# Mutating a nanobody against a Halobacteriales ADP-ribose pyrophosphatase

The target was ADP-ribose pyrophosphatase from Halobacteriales: MGRTDTDLDFDADVEIDLSTTACETQTLVLSESRLRALRTWAVDGTGVAAGARVYDDTGRIVLIKNSWTDGWFVPGGKVEHGEHLRAAAKREVREETGLTVTVGEPVVAIDQRYCTTETTNPRFRAAFVVYAAQATGTLSVSTPDGDEITAARWFETLPELHDSEYIRPYL

The starting nanobody, numbered sequentially rather than by an antibody scheme: QVQLQESGGGLVQPGGSLRLSCAASGFTDDKFPGRWYRQAPGEEREFVAFISDSGGRTNYADSVKGRFTISRDNGKNTLYLQMNSLKPEDTAVYFCVADITRFYGSWGQGTQVTVSS

All structures and binding changes here are computational predictions, not measurements.

## CDR2 and CDR3

The first mutant carried R57K in CDR2, where the arginine only grazed target S67. Predicted affinity rose over the starting design, making this the incumbent. K57 grazed S67 too, so its own contacts did not explain the gain. Elsewhere, binder D99 picked up a backbone hydrogen bond to target R34, while sitting near the like charge of target E148.

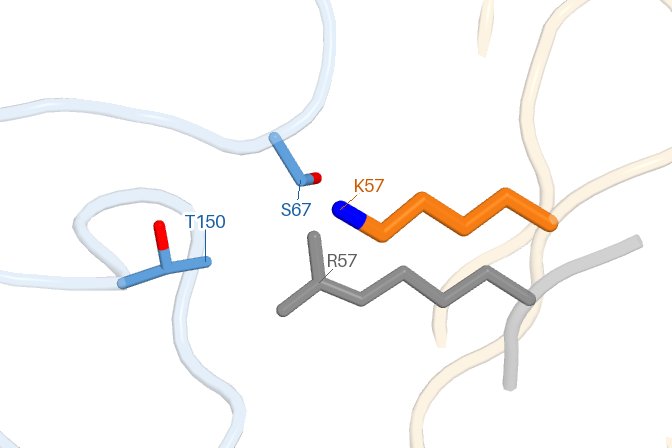
R57K beside target S67 and T150, with the old side chain gray, the new one orange and target residues blue. Here and below, any dashes link polar atoms that lie close in one sampled model; the text follows the consensus of the predictions, so the two can differ.

I100V and T101N came together in CDR3. I100 had packed against R34, A37 and L38 on a target helix and made a backbone hydrogen bond to R34, while T101 rested on L38. The modelled interface deteriorated, so the incumbent stayed. Valine, a carbon shorter, lost the packing on R34. N101 added a hydrogen bond to target Y114, but binder D29 lost its bonds to target E32 and S33. Either mutation could have been responsible.

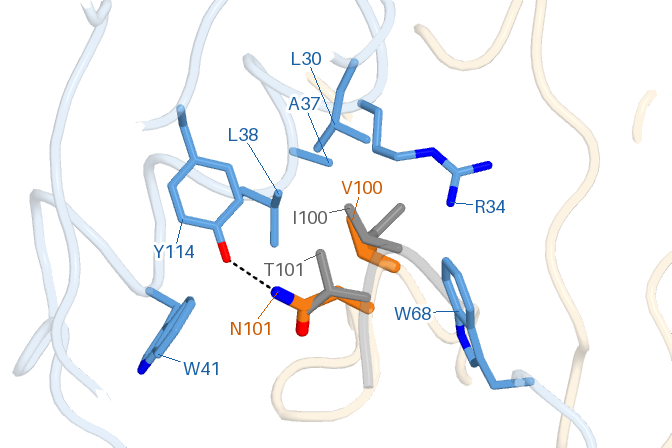
I100V and T101N among target L30, R34, A37, L38, W41, W68 and Y114.

Another mutant paired I100V, at that same helix contact, with G56R at a CDR2 glycine that had no consistent target contact. Predicted affinity fell sharply, and the pair was dropped. The complex could not be modelled reliably. Glycine allows backbone angles that arginine disfavors, so a distorted CDR2 was one possibility.

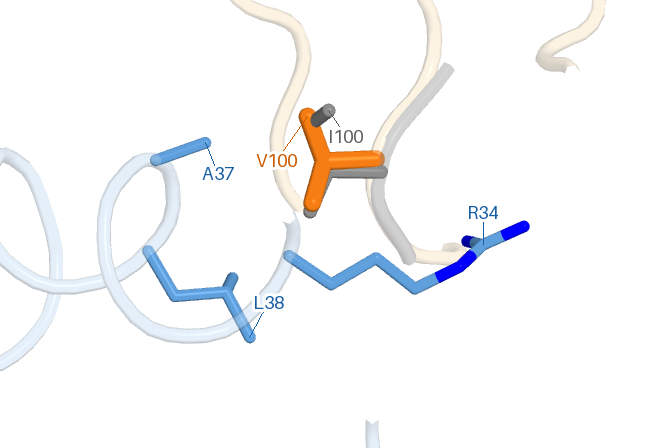
I100V with target R34, A37 and L38.

D29Q and F103Y touched different loops. In CDR1, D29 had hydrogen-bonded to target S33 and the backbone of E32, while CDR3's F103 lay against target W41, A49, G77 and F128. The result was a large decrease in predicted affinity, with neither mutation kept. No dependable binding geometry emerged. A tyrosine hydroxyl may fit poorly in that largely nonpolar site, but the loss of aspartate could equally have mattered.

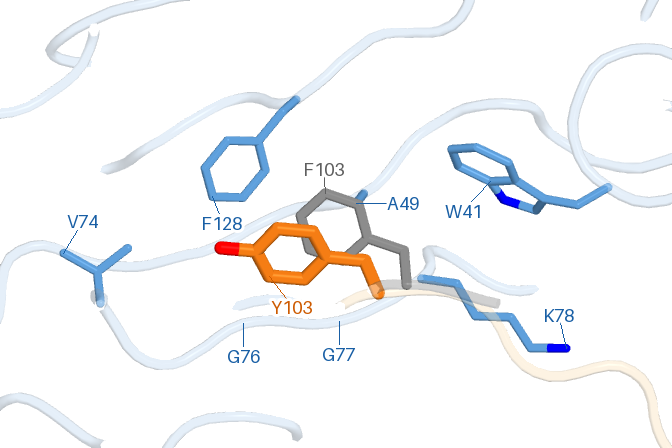
F103Y amid target W41, A49, V74, G76, G77, K78 and F128.

Next came T28N and D99I. T28 had no lasting contact, whereas D99 packed on target W68, bonded to R34 through the backbone and lay near E148. The modelled interface improved, and both mutations joined K57 in the incumbent. I99 kept the backbone bond and the W68 contact, and N28 stayed out of the interface. Removing a repulsive charge while giving tryptophan a hydrophobic neighbor was the likeliest explanation, although D99I was never tested alone.

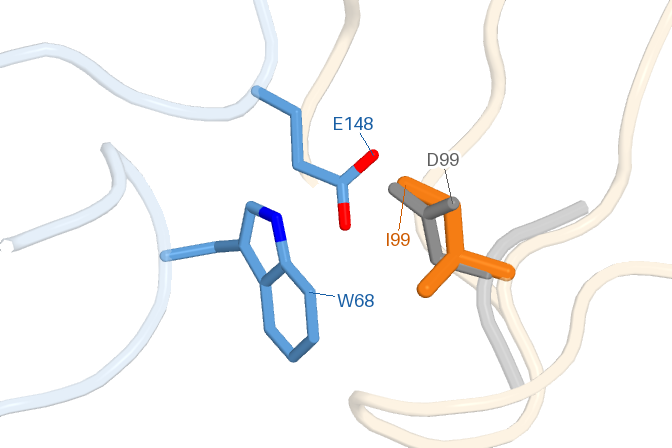
D99I next to target W68 and E148.

T101N was then tried by itself, replacing the threonine on target L38. Predicted affinity decreased, and T101 stayed. The asparagine kept L38 and reached target Y114 with a hydrogen bond, but binder D29 again let go of target E32 and S33. In this background, the new bond apparently did not make up for the change in CDR1.

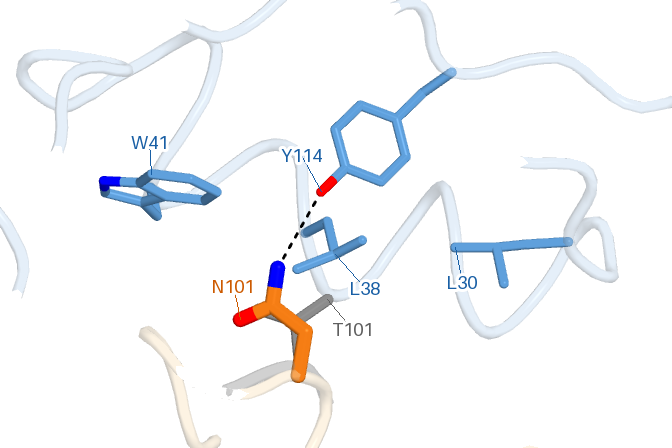
T101N with target L30, L38, W41 and Y114.

## CDR1 and the surfaces around target R34 and W68

K31E was combined with T101N. Binder K31 had made only a backbone hydrogen bond to target R34, and T101 still lay on L38. Against the incumbent, predicted affinity fell, and both were discarded. E31 added hydrogen bonds to target S31 and S33 and packed on R34, while N101 made no bond to Y114. Binder D29 lost its hydrogen bonds here too, suggesting that CDR1 had traded contacts rather than simply gained them.

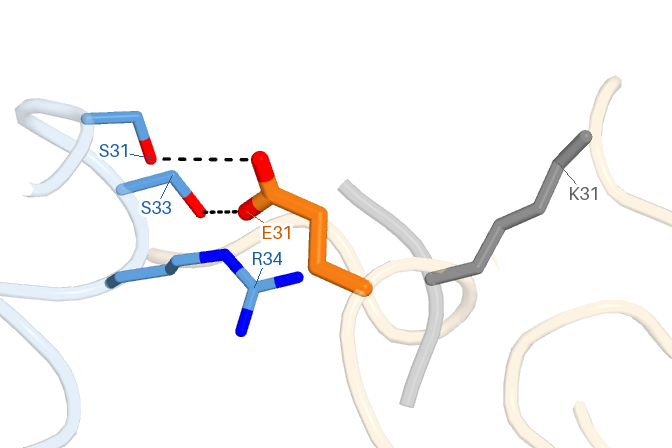
K31E beside target S31, S33 and R34.

The following mutant changed the same backbone-bonded lysine, K31E, along with the noncontacting glycine, G56R. The modelled interface deteriorated badly, leaving the incumbent in place. E31 now also formed a salt bridge with target R34, binder D29 again lost its bonds, and R56 found no stable partner. Both mutants containing G56R had suffered large predicted losses, which cast suspicion on it without isolating it.

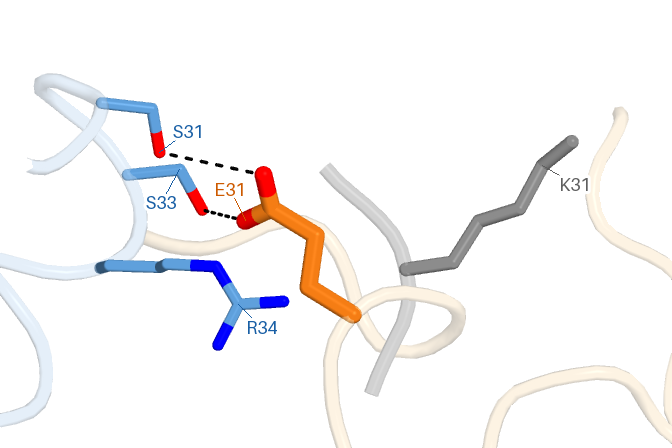
K31E with target S31, S33 and R34.

R35L was paired with the reversion K57R. Binder R35 had packed against target E148 and formed a salt bridge with it, while K57 merely brushed S67. Predicted affinity increased, and this mutant became the incumbent. L35 packed on target W68, R57 remained peripheral, and binder F103 lost contact with target W41. Since arginine at 57 had earlier fared worse than lysine, leucine was the more plausible source of the gain. Covering an aromatic surface can be worth more than a salt bridge, whose partners must shed water to pair.

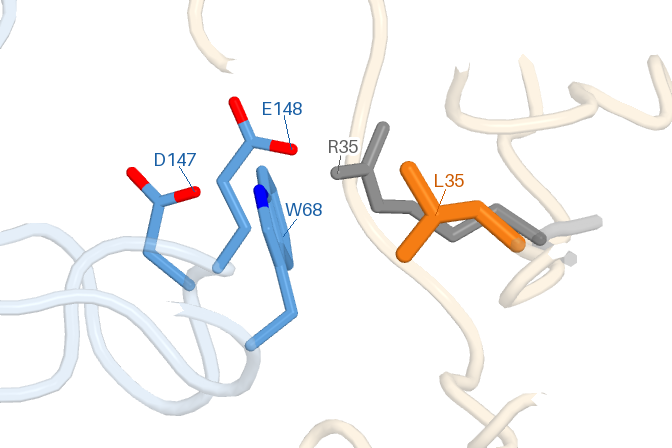
R35L near target W68, D147 and E148.

L35R and I100V altered the leucine on target W68 and the isoleucine on target R34, A37 and L38. Predicted affinity fell, so L35 and I100 remained. R35 recovered the E148 salt bridge but left W68, and V100 kept all of isoleucine's partners. This fitted a preference for leucine at 35, though valine's smaller surface may have contributed.

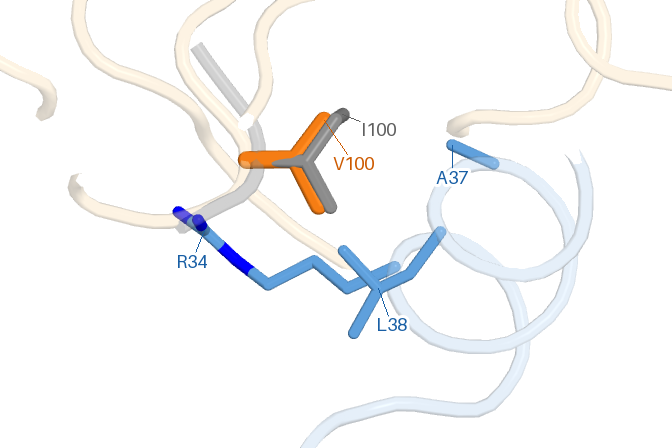
I100V against target R34, A37 and L38.

## The target helix and the neighboring aromatic patch

T101N was tested alone on this incumbent, where threonine still contacted target L38. Predicted affinity was essentially unchanged, and the mutation was not adopted. N101 bonded to target Y114, binder R102 gained target F128, and binder F103 regained target W41. This time D29 kept its bonds, which may explain why the earlier penalty disappeared.

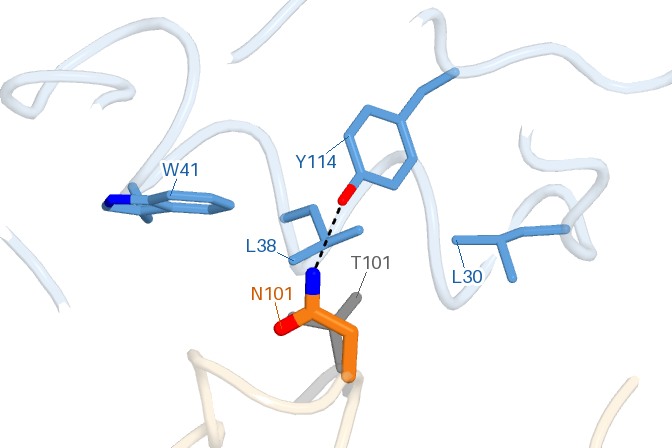
T101N among target L30, L38, W41 and Y114.

F27Y added a hydroxyl to the CDR1 ring that had packed on target S33. The modelled interface held about level, and F27 was retained. Y27 lay on target A37 instead, while binder D29 packed on S33 and binder Q1 on target R36. This edge seemed to accept either aromatic residue.

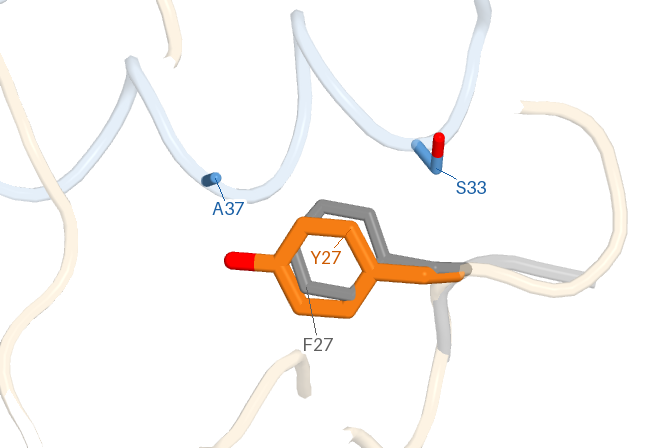
F27Y beside target S33 and A37.

R102G removed a CDR3 side chain that had packed on target F73, at a residue that also hydrogen-bonded to the backbone of target V74. On its own, it produced a steep fall in predicted affinity and was rejected. No trustworthy complex was obtained. Glycine probably both removed an anchor and made the loop more flexible.

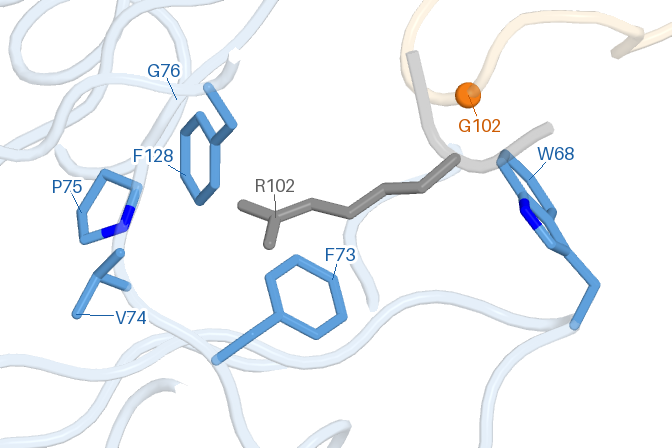
R102G laid onto the earlier design's pose, with target W68, F73, V74, P75, G76 and F128.

D30G came with L35R. Binder D30 had packed on target S31 and R34, hydrogen-bonding to the former and salt-bridging to the latter, while L35 lay on W68. Predicted affinity decreased greatly, and the incumbent stood. G30 held no consistent contact, and binder I99 lost its backbone bond to R34. R35 touched W68 and paired with target E148. The drop exceeded that of the other L35R mutant, pointing tentatively to D30 as an important partner for R34.

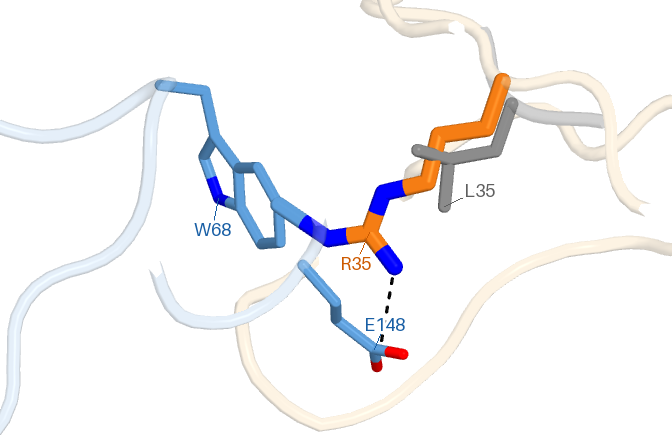
L35R with target W68 and E148.

F50I and Y104W changed two aromatic residues. CDR2's F50 had packed on target S67 and W68, and CDR3's Y104 on target A37, L38 and W41. The modelled interface deteriorated, and neither was carried forward. I50 kept only W68. W104 exchanged packing on A37 for a hydrogen bond to its backbone, kept L38 and W41, and reached target T40 and K78. Lost coverage at 50 or awkward bulk at 104 could each have been the cause.

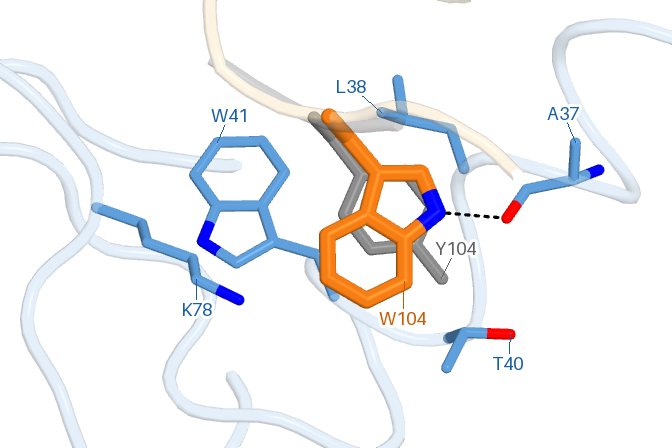
Y104W among target A37, L38, T40, W41 and K78.

## What this target wants from a binder

The best design carried T28N, R35L and D99I, with position 57 back to arginine. Its predicted affinity was far above the starting design's, although its modelled interface was only moderately confident.

Its sequence: QVQLQESGGGLVQPGGSLRLSCAASGFNDDKFPGLWYRQAPGEEREFVAFISDSGGRTNYADSVKGRFTISRDNGKNTLYLQMNSLKPEDTAVYFCVAIITRFYGSWGQGTQVTVSS

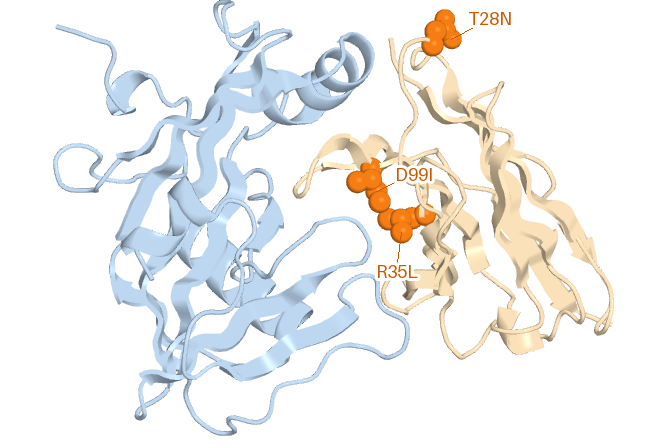
The whole final complex, with the target pale blue, the binder pale orange and side chains that differ from the start as orange spheres.

The predictions favored hydrophobic side chains around target W68: leucine at binder position 35 and isoleucine at 99, alongside F50. Designs with these fared better than those with an acid near target E148 or an arginine paired with it.

In CDR3, they favored keeping R102 against target F73 and V74, the clearest requirement shown by a single mutation. I100, T101 and Y104 covered the target helix around A37 and L38, and F103 supplied a nonpolar ring against target A49, G76, G77 and F128. At the start of that helix, the favored arrangement was polar, with binder D29 hydrogen-bonded to target E32 and S33, and binder D30 paired with target R34. Position 27 tolerated phenylalanine or tyrosine.

The predictions argued against glycine at 102 and, less certainly because they came in pairs, against D30G, G56R, F103Y, D29Q and I100V. Extra polar contacts from E31, N101 or W104 never came with a predicted gain, so the modelling favored preserving the existing anchors over adding hydrogen bonds around them.